Side-chain variants of a minibinder against a Pseudonocardia ACT domain-containing protein

A lone tyrosine marked the binding site on the target, an ACT domain-containing protein from Pseudonocardia. It sat on a helix with two leucines and an arginine, beside a strand and its flanking loops. All structures and binding outcomes described here were computed, and none came from an assay.

Target sequence: MNAPTAERTRPGSDPTEHGHVVSLLLTDADDGLYKVLTTLRSRRWKVRSLRVDMSGEIGRVDLVVTRDGRDADLLLEQMRRVVPVVRADLC

Starting binder, 91 residues: QKLKFILDMGDKPKLTINIYMYSKDKEAIKKYVLVLLEFALNDEKLAKKYAKEINEEIDKYPGVKLIIWITLKGGIIVIEVDPEPYDPDNN

Structure prediction before any mutation:
């Protein structure tokens, strides 16, 4: 039961209740962002929120996806297999 | 000076995308703009249309800070262009 609510107006609930919250660090080389997005689509993760910060040497992508009955560990494994992704963490 | 595009997508699922990009490298920014629009709109022709309009605005400045917010409920694309170029020597 780790499906938090990502909305700011509902304090006191488990923040993962409606989705997985994941933070990615990725290199900008070889279209890393494109590969992350393509993987999310091909693995049929429904993205609820996406924040991208490519201002530094290492890019940061914060995302929230619908659980859809699948564990967060599956998502992390799939993201870590994307070559430009150097780190993926559940938040 | 800000550039805003408003796109009415009807009753599509809510998707919030916040993008923060800081670069003198306008070609890198244009690449990420297209990738993010293709993902958000799921329509290659529409994404290329808006990317072209955004790229024309980017070309007016020697460097830009670009924020793209896409909210699919209401179909709002908000693009803010910072009129002062980013100067890496004065971090």
């Amino acid at each position: 039961m780790n499906a938090p609510t990502a909305e700011r107006t509902r304090p006191g609930s488990d923040p993962t209740e409606h989705g997985h919250v994941v933070s990615l660090l990725l290199t900008d080389a070889d279209d890393g962002l494109y590969k992350v997005l393509t993987t999310l689509r091909s693995r049929r993760w429904k993205v609820r929120s996406l924040r991208v910060d490519m201002s530094g040497e290492i890019g940061r992508v914060d995302l929230v996806v619908t659980r859809d009955g699948r564990d967060a560990d599956l998502l992390l494994e799939q993201m870590r297999r994307v070559v430009p992704v150097v780190r993926a963490d559940l938040c | 000076q800000k550039l805003k595009f408003i796109l009415d997508m009807g009753d599509k699922p809510k998707l919030t995308i916040n993008i923060y990009m800081y670069s003198k490298d306008k070609e890198a920014i244009k690449k990420y703009v297209l990738v993010l629009l293709e993902f958000a709109l799921n329509d290659e022709k529409l994404a290329k249309k808006y990317a072209k309009e955004i790229n024309e605005e980017i070309d007016k400045y020697p460097g830009v800070k670009l924020i793209i917010w896409i909210t699919l409920k209401g179909g709002i694309i908000v693009i803010e262009v910072d009129p002062e170029p980013y100067d890496p020597d004065n971090n």

The binder's second strand paired with the target's strand, and its first helix lay against the target's helix. Each mutant was compared with the template, the best design up to that point.

The first mutant combined A28->K in the binder's first helix with N42->D in a loop, where neither original residue touched the target steadily. The target was predicted to be held about equally tightly. K28 formed a salt bridge with target D28, and D42 with target R41, but such pairs may barely repay the cost of shedding water.

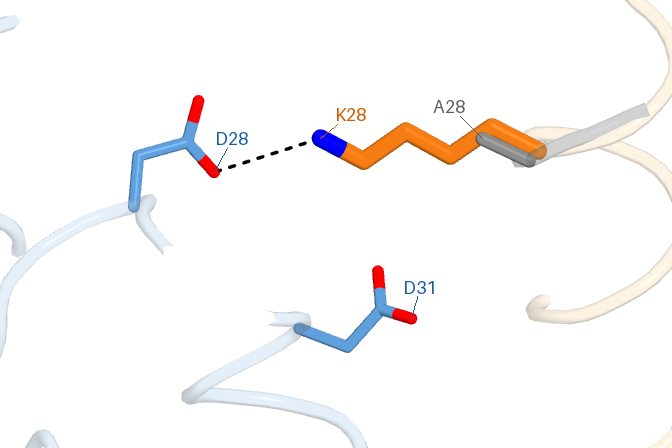
A28->K near target D28 and D31, with the old binder laid onto the new pose, the old side chain gray, the new one orange and target residues blue. These views use one predicted model apiece and draw its polar contacts as dashes; the text follows the consensus of the predictions, so the two can differ.

N42->D was then made alone, replacing the same unengaged asparagine. Predicted binding was preserved, and the template stayed. The bridge to target R41 formed again, while binder V35 lost its contact with target L33.

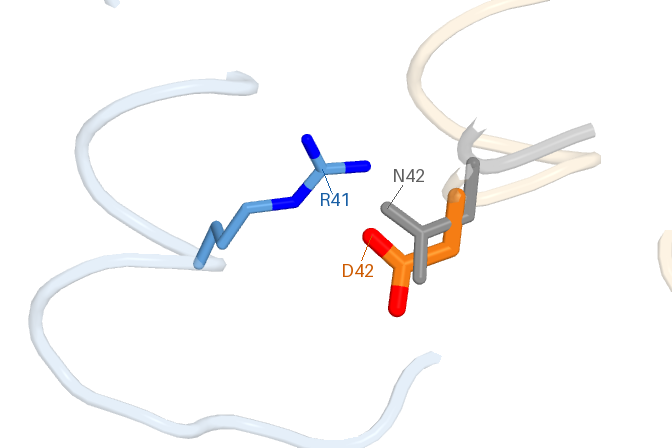
N42->D beside target R41.

F39->K replaced a first-helix ring that rested on target L37, V47 and L50. In this mutant, the modelled interaction was greatly weakened. No reliable pose emerged, probably because this hydrophobic patch could not accommodate a charge.

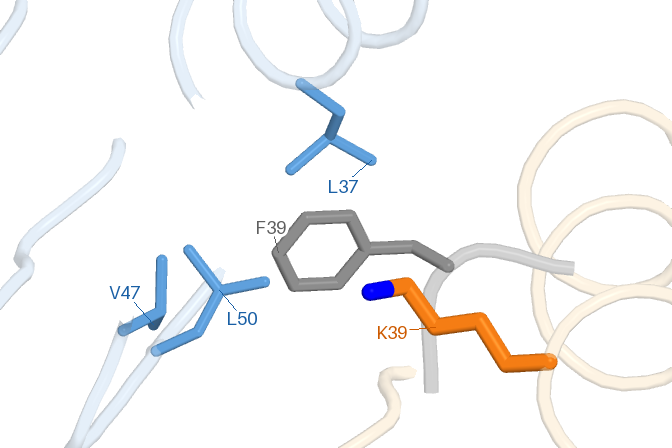
F39->K laid onto the earlier pose, with target L37, V47 and L50.

Y32->F removed the hydroxyl from a first-helix tyrosine that hydrogen-bonded to target D28 and lay against target D28, L33 and M54. The target was expected to be held more weakly. The binder's placement became uncertain, suggesting that the hydroxyl helped to anchor it.

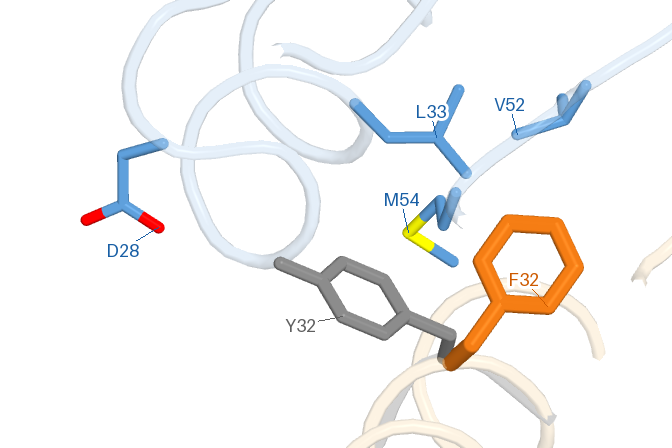
Y32->F among target D28, L33, V52 and M54.

The next mutant paired N42->D with I19->F, at a second-strand isoleucine that only grazed target V52. Predicted binding was greatly improved, and both edits entered the template. F19 lay against target V52 and M54, and D42 bridged to target R41. Binder Y20, M21 and Y22 gained contacts with target D53, M54 and S55, respectively. Since N42->D alone had changed little, the ring probably supplied the gain by filling space that isoleucine could not reach.

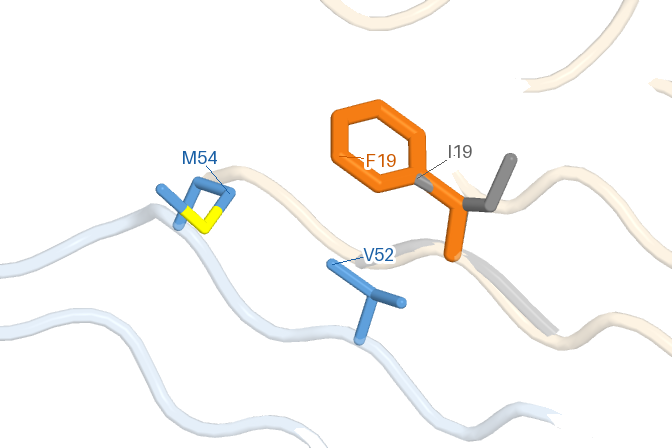
I19->F beside target V52 and M54.

L15->K changed a second-strand leucine that rested on target V47. The computed interaction was much weakened. The binder had no dependable pose, plausibly because a charge had replaced a nonpolar contact.

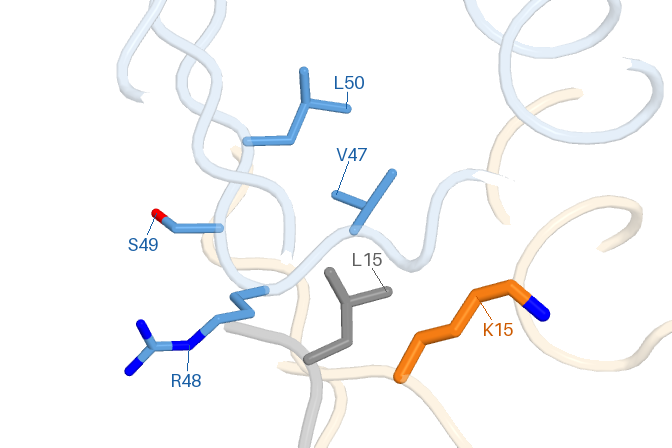
L15->K near target V47, R48, S49 and L50.

Y20->T and F39->Q came together. Binder Y20 had touched target D53 and made backbone hydrogen bonds with target V52 and M54, while F39 had contacted target L37, R41, V47 and L50. The target was predicted to be held far more weakly. No trustworthy pose remained. A polar glutamine on the hydrophobic patch was a plausible cause, but neither edit was isolated.

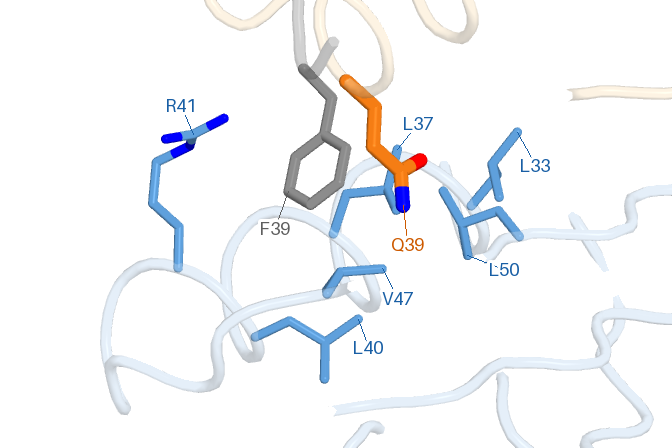
F39->Q laid onto the earlier pose, with target L33, L37, L40, R41, V47 and L50.

L15->F put a ring in place of the leucine against target V47. Modelled binding was severely impaired. F15 only brushed target V47 and R48, the pose shifted, and binder N18 traded its backbone bond with target V52 for one with target R51. Taken with the lysine mutant, this suggested that the position needed leucine's shape as well as its nonpolar character.

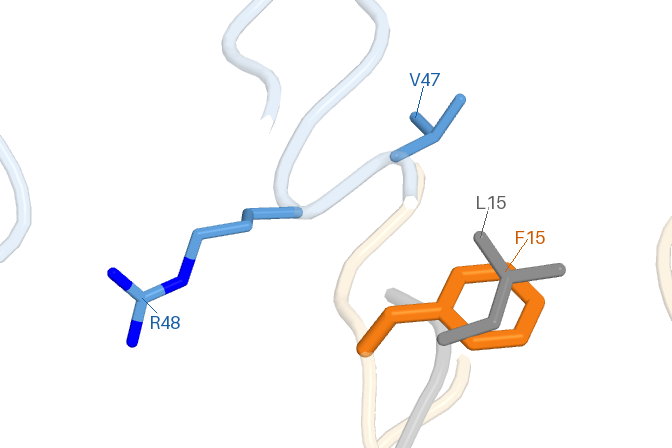
L15->F near target V47 and R48, with the old binder laid onto the new pose.

Y32->I replaced the tyrosine that bonded to target D28 and covered target L33 and M54. The predicted interaction was greatly weakened. I32 touched target D30 instead, and binder F19, Y20 and Y22 all lost contacts. As phenylalanine had also fallen short, both ring and hydroxyl probably mattered.

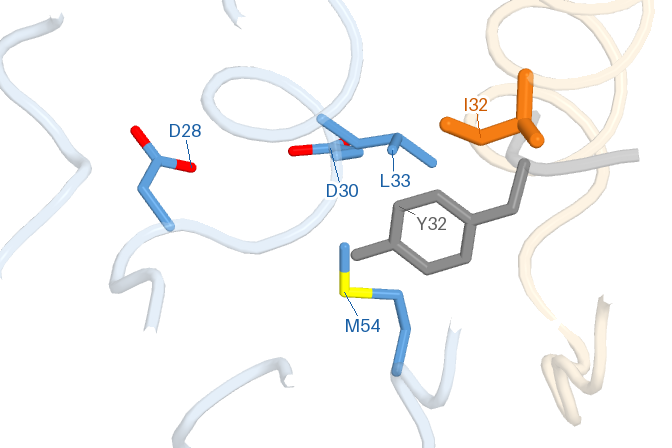
Y32->I among target D28, D30, L33 and M54.

E56->K reversed a charge in the binder's second helix, at a residue with no stable target contact. The target was expected to be held more tightly, and this mutant became the template. K56 made no stable contact either, so the contacts did not explain the gain.

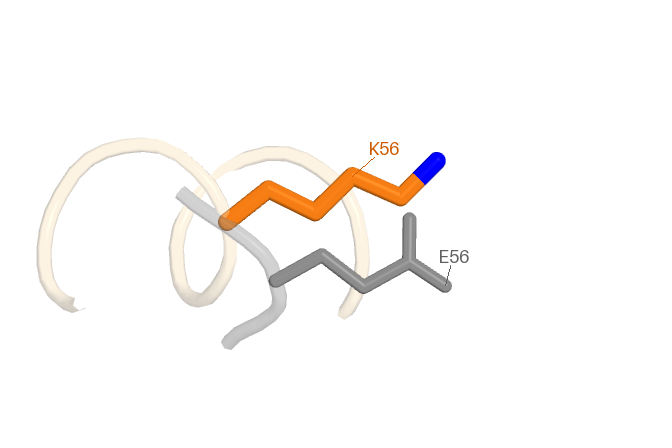
E56->K, with no target residue close enough to be drawn.

T16->L altered a second-strand residue whose backbone bonded to target R48 and L50. Computed binding was strongly impaired. L16 kept only the bond to target L50, and binder Y22 and Y32 lost their hydrogen bonds to target S55 and D28. Threonine, branched near the backbone, favors extended strands and may have steadied the pairing.

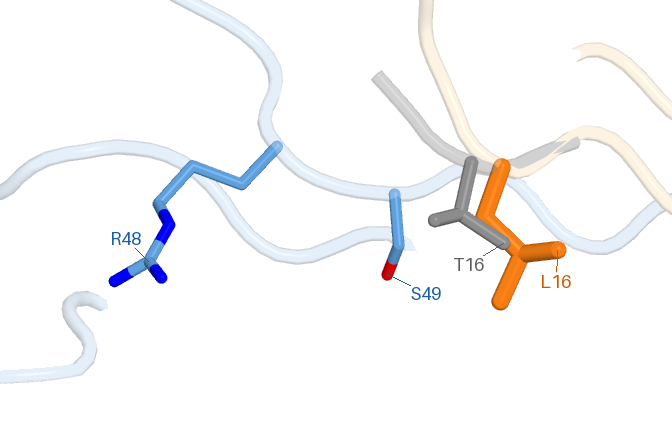
T16->L beside target R48 and S49.

Y20->E replaced the strand tyrosine that lay against target D53 and paired with target V52 and M54. The modelled interaction was strengthened, and the edit was carried forward. E20 kept the backbone bonds but brought a like charge close to target D53, so its contacts offered no clear reason for the improvement.

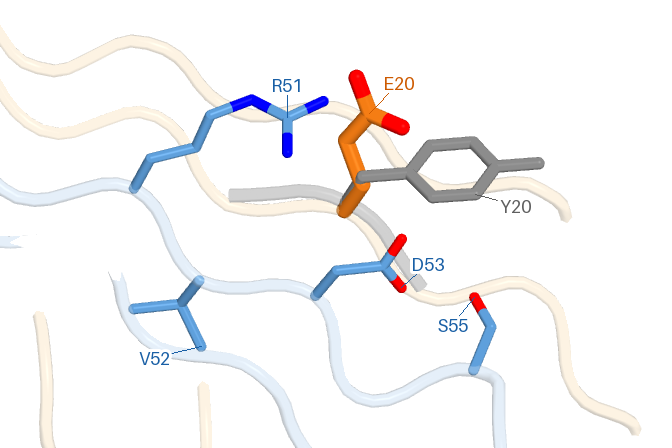
Y20->E near target R51, V52, D53 and S55.

F39->I exchanged the phenylalanine that contacted target L37, R41 and V47 and made a backbone hydrogen bond to that arginine. The target was predicted to be held more weakly. I39 kept the same neighbors without the hydrogen bond, and binder F19 and Y32 came away from target M54. The smaller side chain may have seated the helix differently.

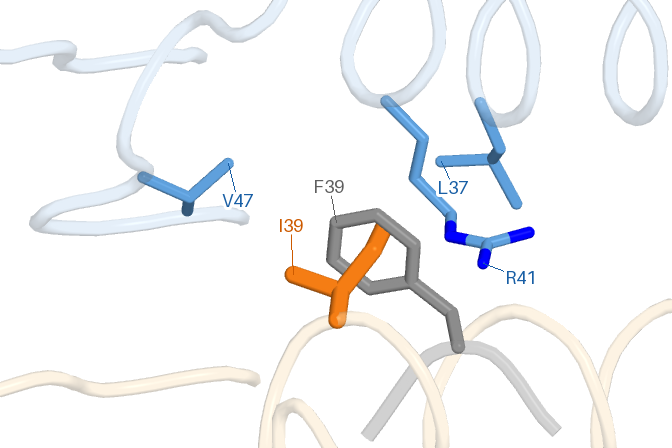
F39->I among target L37, R41 and V47.

E20->W and M21->F changed adjacent strand residues, the first paired with target V52 and M54 and the second resting on that methionine. Predicted binding was severely impaired. The binder took a different pose in which neither ring steadily touched the target. Added bulk may have disrupted the pairing, though neither edit could be blamed alone.

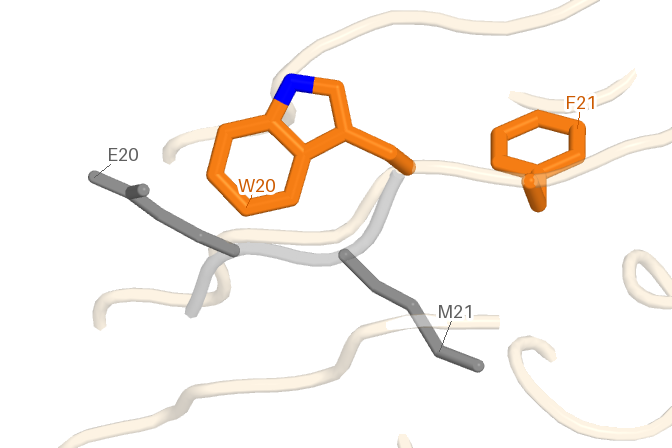
E20->W and M21->F, with the old binder laid onto the new pose and no target residue close enough to be drawn.

L36->F enlarged a first-helix leucine that touched target L33. The computed interaction was much weakened. F36 only skimmed target L37 and L50, the pose shifted, and binder L15 and T16 lost their contacts. The backbone of binder E20 now bonded to target L50, suggesting that the ring had pushed the strands out of register.

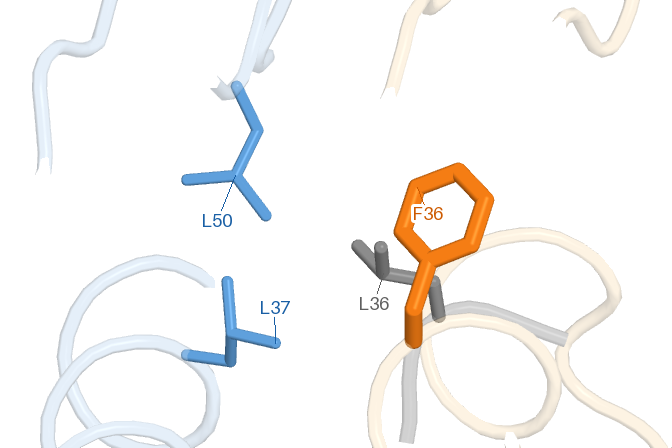
L36->F near target L37 and L50, with the old binder laid onto the new pose.

F39->M substituted methionine for the ring on target L37, R41 and V47. The target was expected to be held far more weakly. The binder could not be placed with confidence. With the other substitutions here, this implied that the patch preferred a broad, rigid ring even to other nonpolar groups.

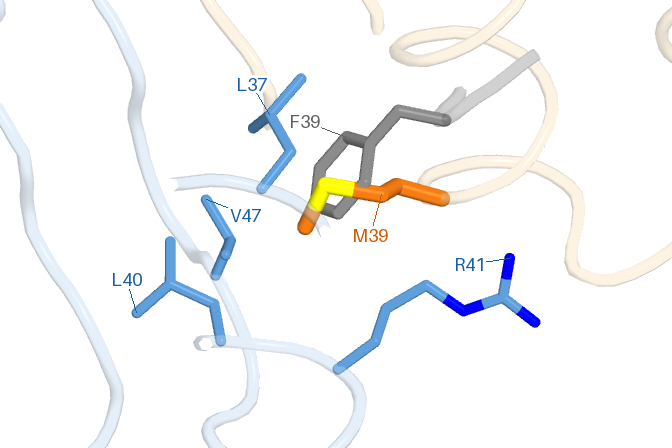
F39->M among target L37, L40, R41 and V47.

E20->K reversed the charge beside target D53, on the residue paired with target V52 and M54. Predicted binding was preserved, and the template kept glutamate. K20 retained the backbone bonds and lay against target D53. The sign of the charge seemed unimportant, and a flexible polar side chain may simply have suited this position better than a ring.

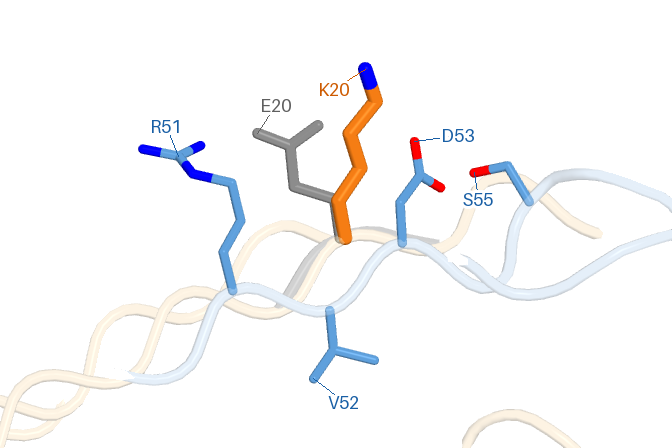
E20->K near target R51, V52, D53 and S55.

The best design carried I19->F, Y20->E, N42->D and E56->K. Its interface was modelled with confidence, and it was predicted to bind far better than the starting binder.

Final sequence: QKLKFILDMGDKPKLTINFEMYSKDKEAIKKYVLVLLEFALDDEKLAKKYAKEINKEIDKYPGVKLIIWITLKGGIIVIEVDPEPYDPDNN

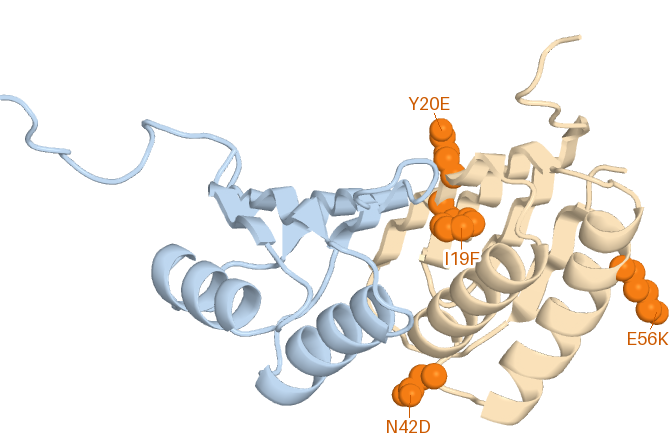
The final complex, with the target pale blue, the binder pale orange and the side chains that differ from the start as orange spheres.

Overall, the predictions favored a binder strand whose residues 16, 18 and 20 paired with the target backbone from R48 to M54. Along it they preferred leucine at 15 against target V47, threonine at 16, phenylalanine at 19 against target V52 and M54, and either glutamate or lysine at 20. On the binder's first helix, they favored tyrosine at 32 to reach target D28, leucine at 36 against target L33, and phenylalanine at 39 over target L37 and V47. Lysine at binder position 56 was favored without a steady contact, whereas added salt bridges alone made little difference. The predictions argued against a lysine on the hydrophobic contacts, rings at binder positions 15 or 36, and every tested replacement of binder Y32 or F39.